The target was prefoldin subunit 3 from the willistoni subgroup, possibly a single domain of it.

Target sequence: MFAFIEKIEKPPLLKHQKSYGNIEESKFINNIETYVNRSEFGKNIDNVMRLENAKYAKYGQLAMQLEHNYTNQTIRIETAKSNLQLVRKFMEDKTEFEAKFQPAIGVFTTVIVPPLEKVNLLVGSNVFMEFELKDAEKHLIGQIKDLVQQLKAYEHDVEYLREMMVITELNISRLYKYGQDQQKKRQKQGSR

Starting nanobody, numbered sequentially along the chain: QVQLQESGGGLVQAGGSLRLSCAASGSGFRPFAMGWYRQAPGKQREFVAISLGGRLYYAGSVKGRFTISRDNAKNTVYLQMNSLEPEDTAVYYCNVDYMFSKYWGQGTQVTVSA

Modelled complex:
Amino acid sequence: MFAFIEKIEKPPLLKHQKSYGNIEESKFINNIETYVNRSEFGKNIDNVMRLENAKYAKYGQLAMQLEHNYTNQTIRIETAKSNLQLVRKFMEDKTEFEAKFQPAIGVFTTVIVPPLEKVNLLVGSNVFMEFELKDAEKHLIGQIKDLVQQLKAYEHDVEYLREMMVITELNISRLYKYGQDQQKKRQKQGSR
Amino acid sequence: QVQLQESGGGLVQAGGSLRLSCAASGSGFRPFAMGWYRQAPGKQREFVAISLGGRLYYAGSVKGRFTISRDNAKNTVYLQMNSLEPEDTAVYYCNVDYMFSKYWGQGTQVTVSA
Repeated sequence: MFAFIEKIEKPPLLKHQKSYGNIEESKFINNIETYVNRSEFGKNIDNVMRLENAKYAKYGQLAMQLEHNYTNQTIRIETAKSNLQLVRKFMEDKTEFEAKFQPAIGVFTTVIVPPLEKVNLLVGSNVFMEFELKDAEKHLIGQIKDLVQQLKAYEHDVEYLREMMVITELNISRLYKYGQDQQKKRQKQGSR
Repeated sequence: QVQLQESGGGLVQAGGSLRLSCAASGSGFRPFAMGWYRQAPGKQREFVAISLGGRLYYAGSVKGRFTISRDNAKNTVYLQMNSLEPEDTAVYYCNVDYMFSKYWGQGTQVTVSA
């Protein structure tokens, strides 16, 4: 069974780290007027708006990538779980079985597979290693632990990214309101 | 379907206090963010406060006077409004971010008399 998966915790973060993927932090702008007037923006709200909108768009792209990575990780975990179940079945059920072997396109033969003592597992990029069943079980358990731990890191970063996007959206909306208010002041002073 | 119920609005004299509450129901899952916006007559709706990711954020005009808090067990957000000013007069709206959807309450009127 897979009860050990429930005990797996996300990897430790470094003391200064807020995300595993080093996602840029979005800071809530406490004072809009002070922020816009900083020298690096040239007192130009359009520059501030452009930068904040670009940050929001970047977060959207990162969110799509993280969702993709998360989905792929779940597939890898399910594959490893299926492999572990099969290895455990071979350890518990020592019976021969028939299999179809296809040595060439359109050519099939039936083979009798004796009770297995060993399996070959993928351990790297195109690298296979032969394992005794007990060792294969240990390897697959370790693999599942590593994959689940990384999945939990992805989960953390997805939530962090959603928070950054909400903060950025608030900043944009408040900057827009400030810009509209400044435009009204100029129209009132300049009119007539 | 998420349903929001706001309460606690009313009439108060300047310098007074009110506590708004908003309960989210209809879901077994905890909202991602809960917050408050307000709209004064003839003006656009504006941000007041939000509870997000264990952090609290405030508009500059209410910081230090208003306190947002959240009861996760009841999926309820509160806005404690102290030192109220006539400029705080508005309809206050609860806003909830649940999953990937945003929900708005019907609003509660807050009127601050001089």

All structures and binding changes described here were predicted by a computational model, not observed in experiments.

The first variant carried Phe32Tyr in the binder's CDR1, and its predicted affinity fell below that of its parent, the starting design. Phe32 had rested against Arg162 and Glu163 on a target helix. Tyrosine added only a hydroxyl at the tip of the ring, yet the binder could no longer be placed reliably on the target, perhaps because the longer side chain lacked room.

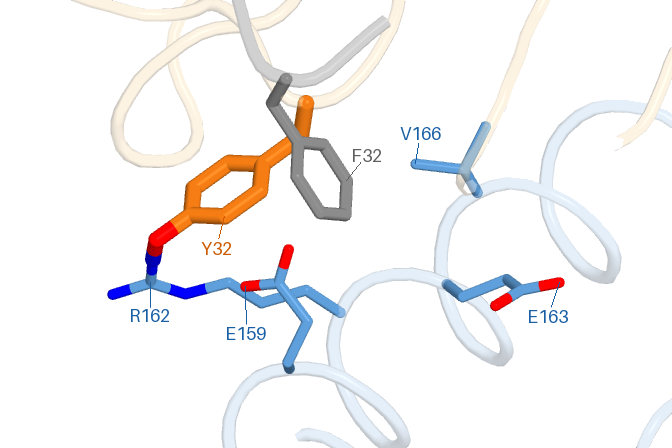
Phe32Tyr, with the old side chain in gray, the new one in orange, and target residues Glu159, Arg162, Glu163 and Val166 in blue. Only one of the repeated predictions is pictured each time, with dashes for its possible hydrogen bonds; a bond that most other predictions lack is treated as absent in the text.

Phe32Asn, at the same position, left predicted affinity about level. The small amide gave up the ring's packing on target Arg162 and Glu163 and formed a hydrogen bond to target Glu159, while binder Leu52 took over from Tyr57 against target Ile167. The polar contact may have made up for the lost packing, but with no net gain the parent kept Phe32.

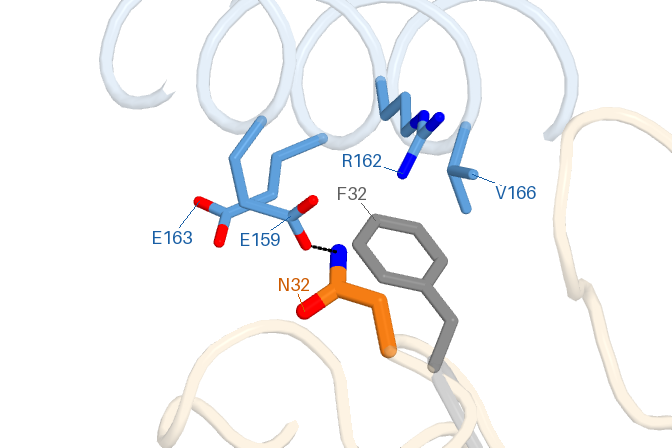
Phe32Asn beside target Glu159, Arg162, Glu163 and Val166.

In CDR2, Arg55Thr made no appreciable difference to predicted binding. Arg55 had been close to target Lys18, another positive charge, whereas threonine made no lasting contact. Binder Phe32 also gained packing on target Glu159, and binder Leu52 on target Ile167. The result suggested that the like-charge pairing had cost little, and the mutation was not kept.

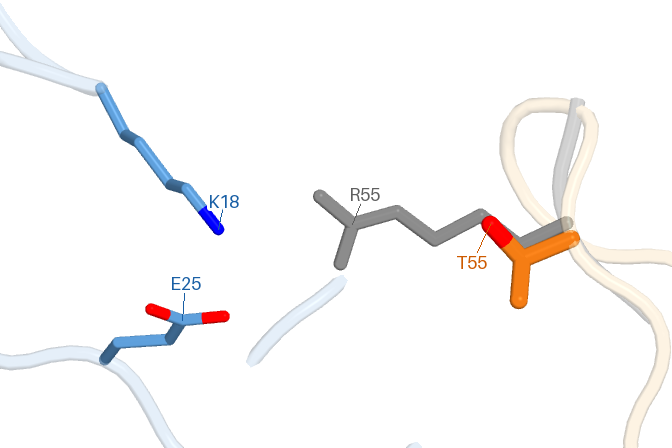
Arg55Thr with target Lys18 and Glu25.

With Met99Leu in CDR3, predicted affinity held steady. Methionine had only grazed target Arg162, while leucine packed against it and formed a backbone hydrogen bond to it. These extra contacts brought no evident benefit, so the starting design remained the parent.

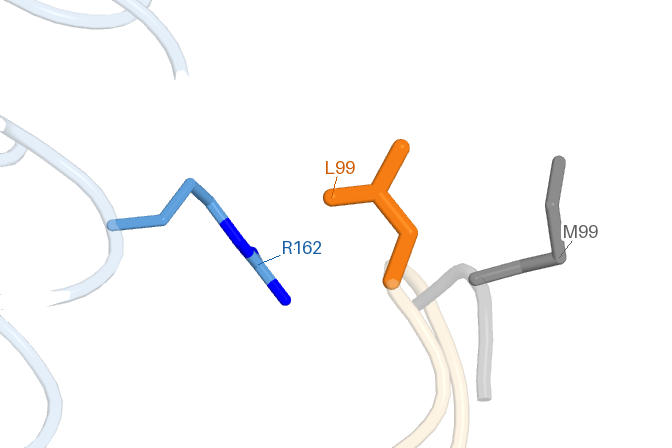
Met99Leu next to target Arg162.

Gly53Arg, in CDR2, was predicted to boost binding. Glycine, having no side chain, had scarcely reached target Glu163. Arginine lay along target Glu159 and Glu163, formed salt bridges with both, and donated a hydrogen bond to the backbone of Glu159. These glutamates sat about one helical turn apart, a spacing that probably suited a long, positively charged side chain.

The surrounding contacts grew too: binder Phe32 met target Val166, binder Leu52 met target Ile167, and binder Arg55 formed its own salt bridge with Glu163. This variant became the parent.

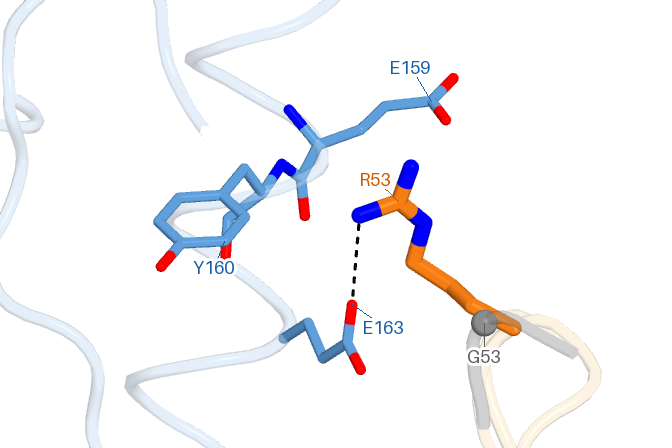
Gly53Arg with target Glu159, Tyr160 and Glu163.

Predicted affinity fell sharply with Ile50Trp, also in CDR2. Ile50 had made a hydrophobic contact with target Leu170, and with tryptophan in its place the model found no dependable binding arrangement. Although tryptophan is also hydrophobic, its broad, rigid indole was probably too bulky for this spot. Ile50 stayed.

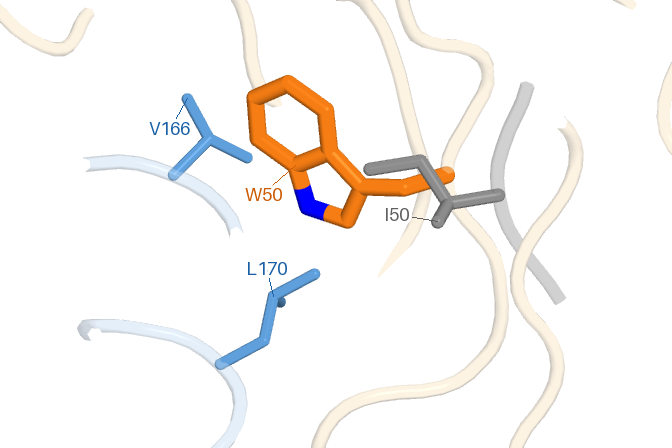
Ile50Trp near target Val166 and Leu170.

The CDR2 mutation Tyr57Lys was predicted to diminish binding greatly. The tyrosine had lain against target Phe28, in a loop, and Ile167, on the helix, but the lysine variant had no well-defined position on the target. A flexible chain ending in a charge was presumably a poor substitute for an aromatic ring beside these two nonpolar residues.

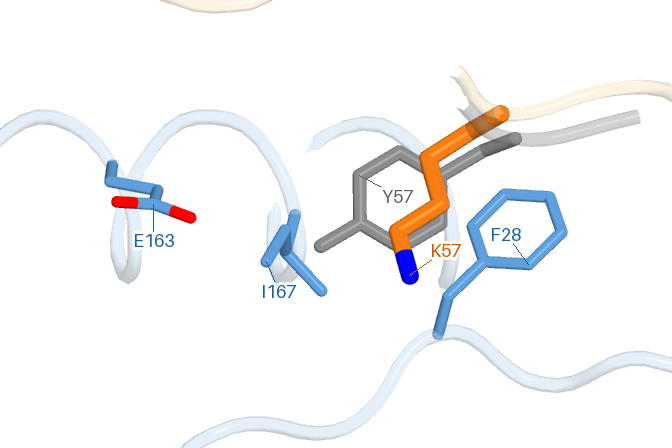
Tyr57Lys with target Phe28, Glu163 and Ile167.

Arg53Val brought a large fall in predicted affinity. The parent's arginine had paired with target Glu159 and Glu163, and with valine the complex could not be modelled with confidence. Short, branched and nonpolar, the valine side chain could offer those carboxylates neither a countercharge nor a hydrogen bond, which likely accounted for the loss.

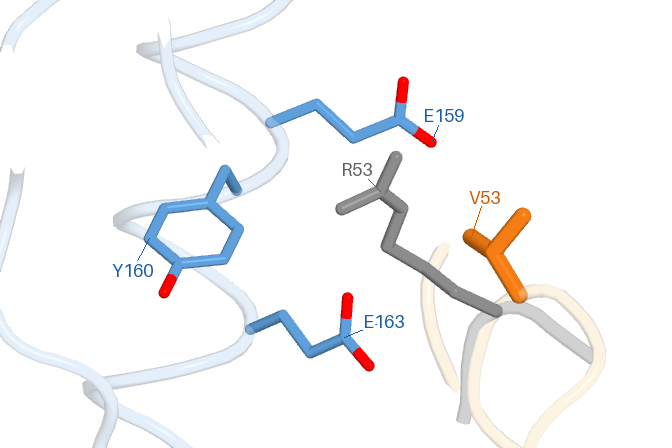
Arg53Val beside target Glu159, Tyr160 and Glu163.

Arg53Asn was predicted to diminish binding, though less severely than valine. Asparagine formed a hydrogen bond to target Glu163 but lost the salt bridges, the packing and the bond to the backbone of target Glu159. A neutral polar group seemed to replace only part of what arginine supplied, and Arg53 remained in the parent.

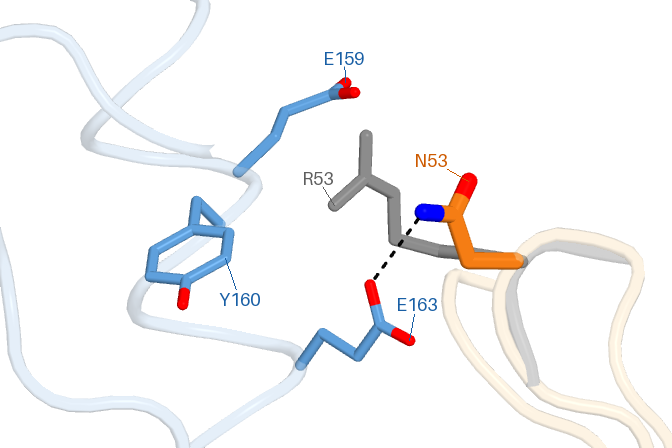
Arg53Asn beside target Glu159, Tyr160 and Glu163.

With Asp97Leu in CDR3, predicted affinity rose. Aspartate had made only glancing contact with target Val166, whereas leucine packed against it. A hydrocarbon side chain probably suited the valine better than a carboxylate, which is costly to withdraw from water without a polar partner. Elsewhere, binder Met99 gained a backbone hydrogen bond to target Arg162, and the binder's framework residue Phe47 lost its packing on target Arg174. Leu97 was carried forward alongside Arg53.

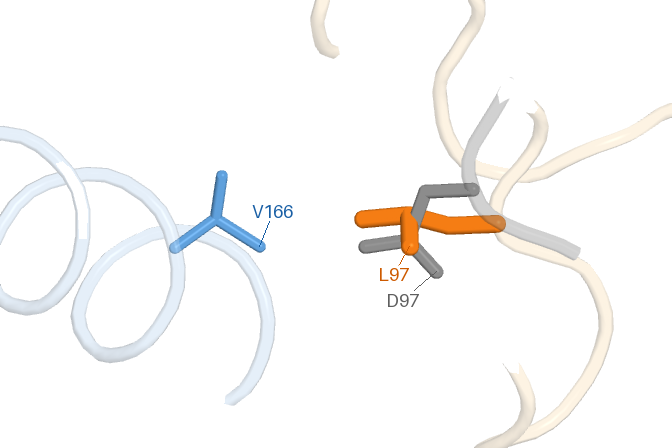
Asp97Leu next to target Val166.

Phe29Ser, in CDR1, was predicted to boost binding. Neither phenylalanine nor serine made sustained contact with the target, so direct contacts did not explain the result. The one addition was in CDR3, where Met99 now packed on target Arg162. An indirect effect on how the loops settled was possible but not established. Ser29 joined Arg53 and Leu97 in the parent.

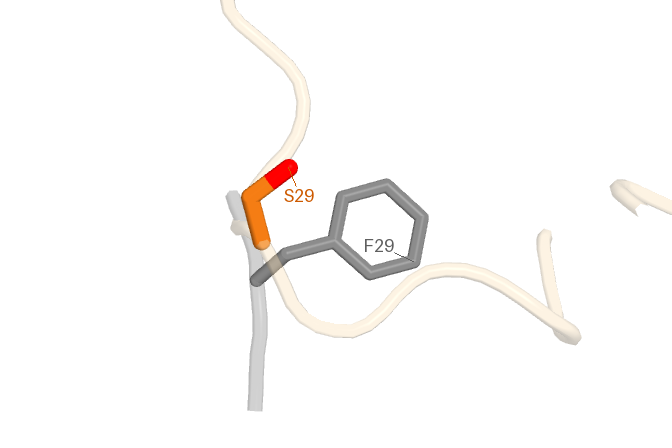
Phe29Ser, with no target residue near enough to be drawn.

Predicted affinity was essentially unchanged by Phe100Leu in CDR3. Phe100 had packed on target Arg162 in the starting design but had no persistent contact in this parent, and leucine merely brushed that arginine. The ring apparently contributed little by this stage, and the parent was left as it was.

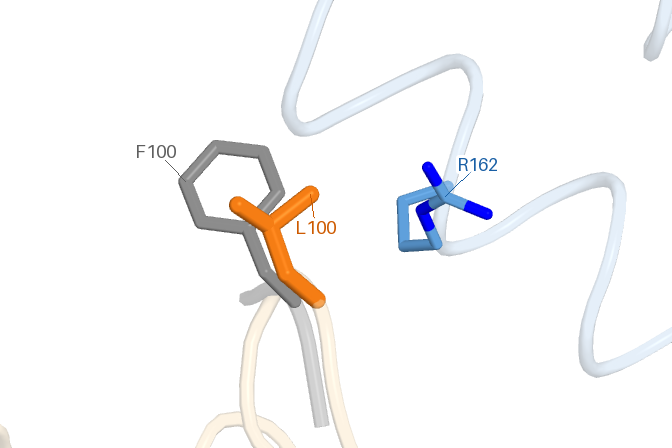
Phe100Leu near target Arg162.

Leu52Arg, in CDR2, was predicted to diminish binding severely. Leu52 had nestled against target Glu163, Val166 and Ile167, and the arginine variant gave no trustworthy model of the complex. Although arginine had suited the neighbouring position 53, here it would have brought a long, charged side chain up against two hydrophobic residues. That mismatch probably outweighed any attraction to Glu163.

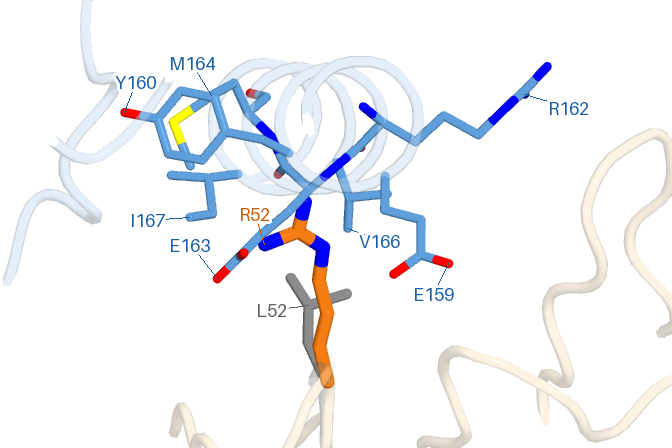
Leu52Arg laid onto the parent's pose, with target residues including Glu159, Arg162, Glu163, Val166 and Ile167.

For Arg53Tyr, predicted affinity fell steeply. Tyrosine packed on target Glu159, Arg162 and Glu163, but the salt bridges and the hydrogen bond to the target backbone were gone. Binder Phe47 regained target Arg174, while binder Phe32 lost its contact with Glu163. Taken with the valine and asparagine variants, this suggested that position 53 depended on charge and hydrogen bonding far more than on covering the surface.

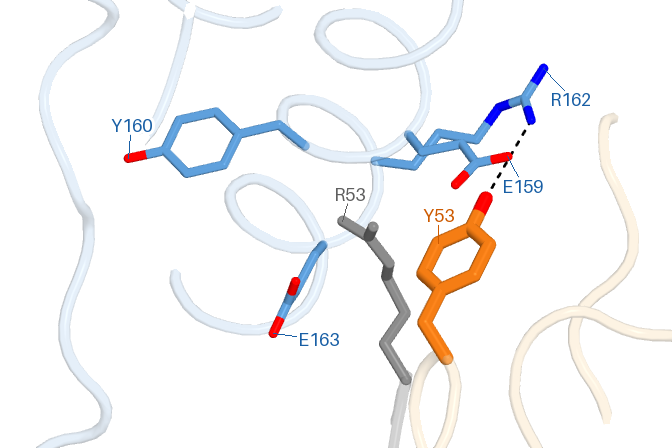
Arg53Tyr with target Glu159, Tyr160, Arg162 and Glu163.

Phe32Tyr was tried again, now in the parent with three mutations, and was predicted to diminish binding by a wide margin. Phenylalanine had packed on target Glu159, Arg162 and Glu163, of which tyrosine kept only Arg162. Binder Phe100 picked up target Glu67 and Tyr70, and the binder's framework residue Glu46 stopped packing on target Lys177. Such scattered changes suggested that the extra hydroxyl had shifted the whole nanobody.

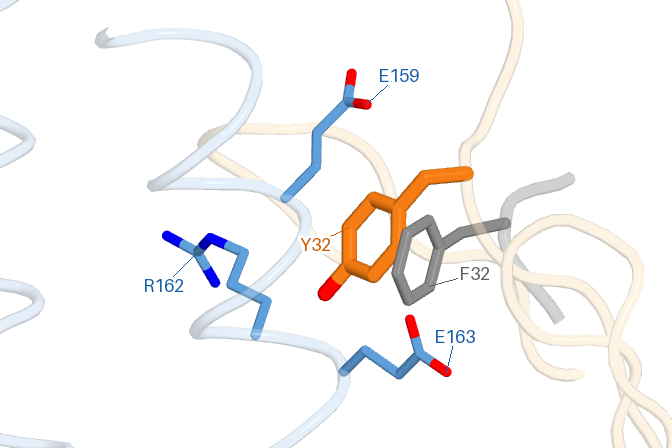
Phe32Tyr beside target Glu159, Arg162 and Glu163.

Tyr57Pro led to a fall in predicted affinity. Proline still packed on target Phe28, the tyrosine's only steady partner in this parent. Binder Arg55 gained a salt bridge with target Glu25, but packing was lost between binder Glu46 and target Lys177, and between binder Arg53 and target Glu163. Proline's small ring and constrained backbone may have altered how CDR2 sat, and Tyr57 was retained.

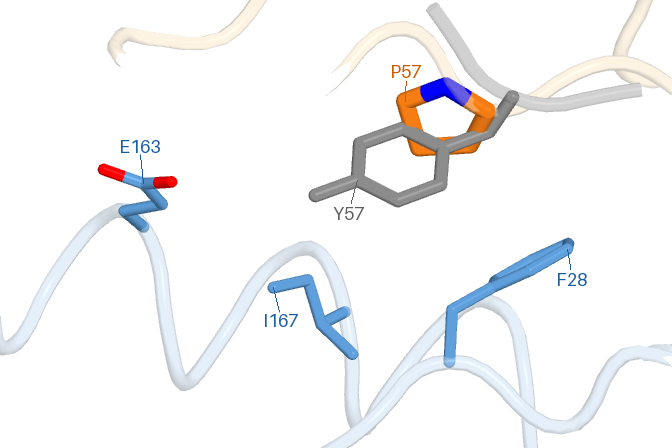
Tyr57Pro with target Phe28, Glu163 and Ile167.

With Phe32Trp, predicted affinity fell far below the parent's. Like tyrosine, tryptophan held on to target Arg162 but lost Glu159 and Glu163. In the binder's CDR3, Met99 reached target Tyr70 and Glu155, and Phe100 reached target Glu67. Meanwhile binder Glu46, Phe47 and Leu52 lost their packing on target Lys177, Phe28 and Ile167, respectively. Both larger rings had now fared poorly, whereas the smaller asparagine had been tolerated in the starting design, which pointed to a size limit at position 32.

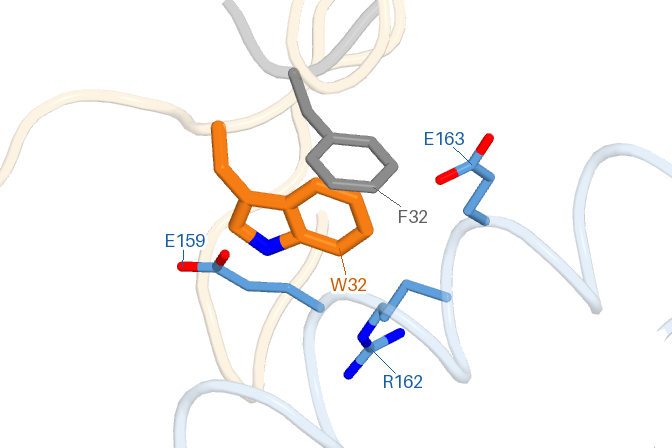
Phe32Trp beside target Glu159, Arg162 and Glu163.

The best design overall was Phe29Ser/Gly53Arg/Asp97Leu. Its predicted affinity was far above that of the starting nanobody, and its interface was modelled with moderate confidence.

Final sequence: QVQLQESGGGLVQAGGSLRLSCAASGSGSRPFAMGWYRQAPGKQREFVAISLRGRLYYAGSVKGRFTISRDNAKNTVYLQMNSLEPEDTAVYYCNVLYMFSKYWGQGTQVTVSA

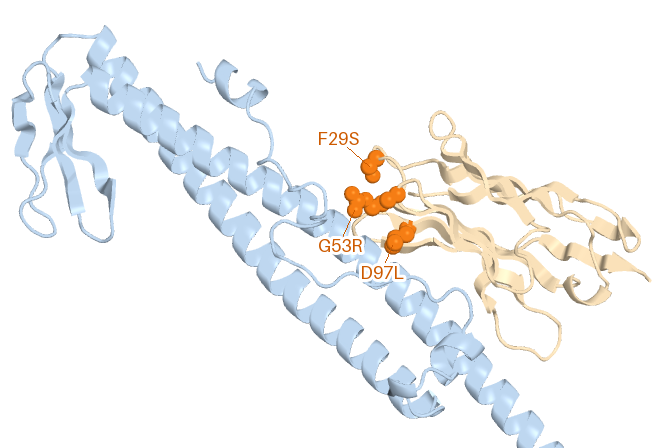
The whole final complex, with the target in pale blue, the binder in pale orange, and the side chains changed by Phe29Ser/Gly53Arg/Asp97Leu as orange spheres.

The predictions favored a binder that matched two adjoining surfaces of the target. At the acidic patch of Glu159 and Glu163, they favored a long, positive side chain at binder position 53, where arginine outperformed glycine, asparagine, valine and tyrosine. At the hydrophobic surface of target Val166, Ile167, Leu170 and Phe28, they favored nonpolar or aromatic partners: leucine at binder positions 52 and 97, isoleucine rather than tryptophan at 50, and tyrosine at 57. Binder position 32 suited a side chain no larger than phenylalanine, and serine was preferred to phenylalanine at 29 for reasons the contacts left open.

The final model also placed binder Phe47 on target Phe28 and Leu170, with salt bridges from binder Glu46 to target Lys177 and from binder Lys102 to target Glu169, although no variant tested these positions. The single substitutions tried at binder positions 55, 99 and 100 made little difference. The changes to avoid, as far as the predictions went, were larger rings at 32, added bulk at 50, a positive charge at 52 or 57, proline at 57, and the loss of the arginine at 53.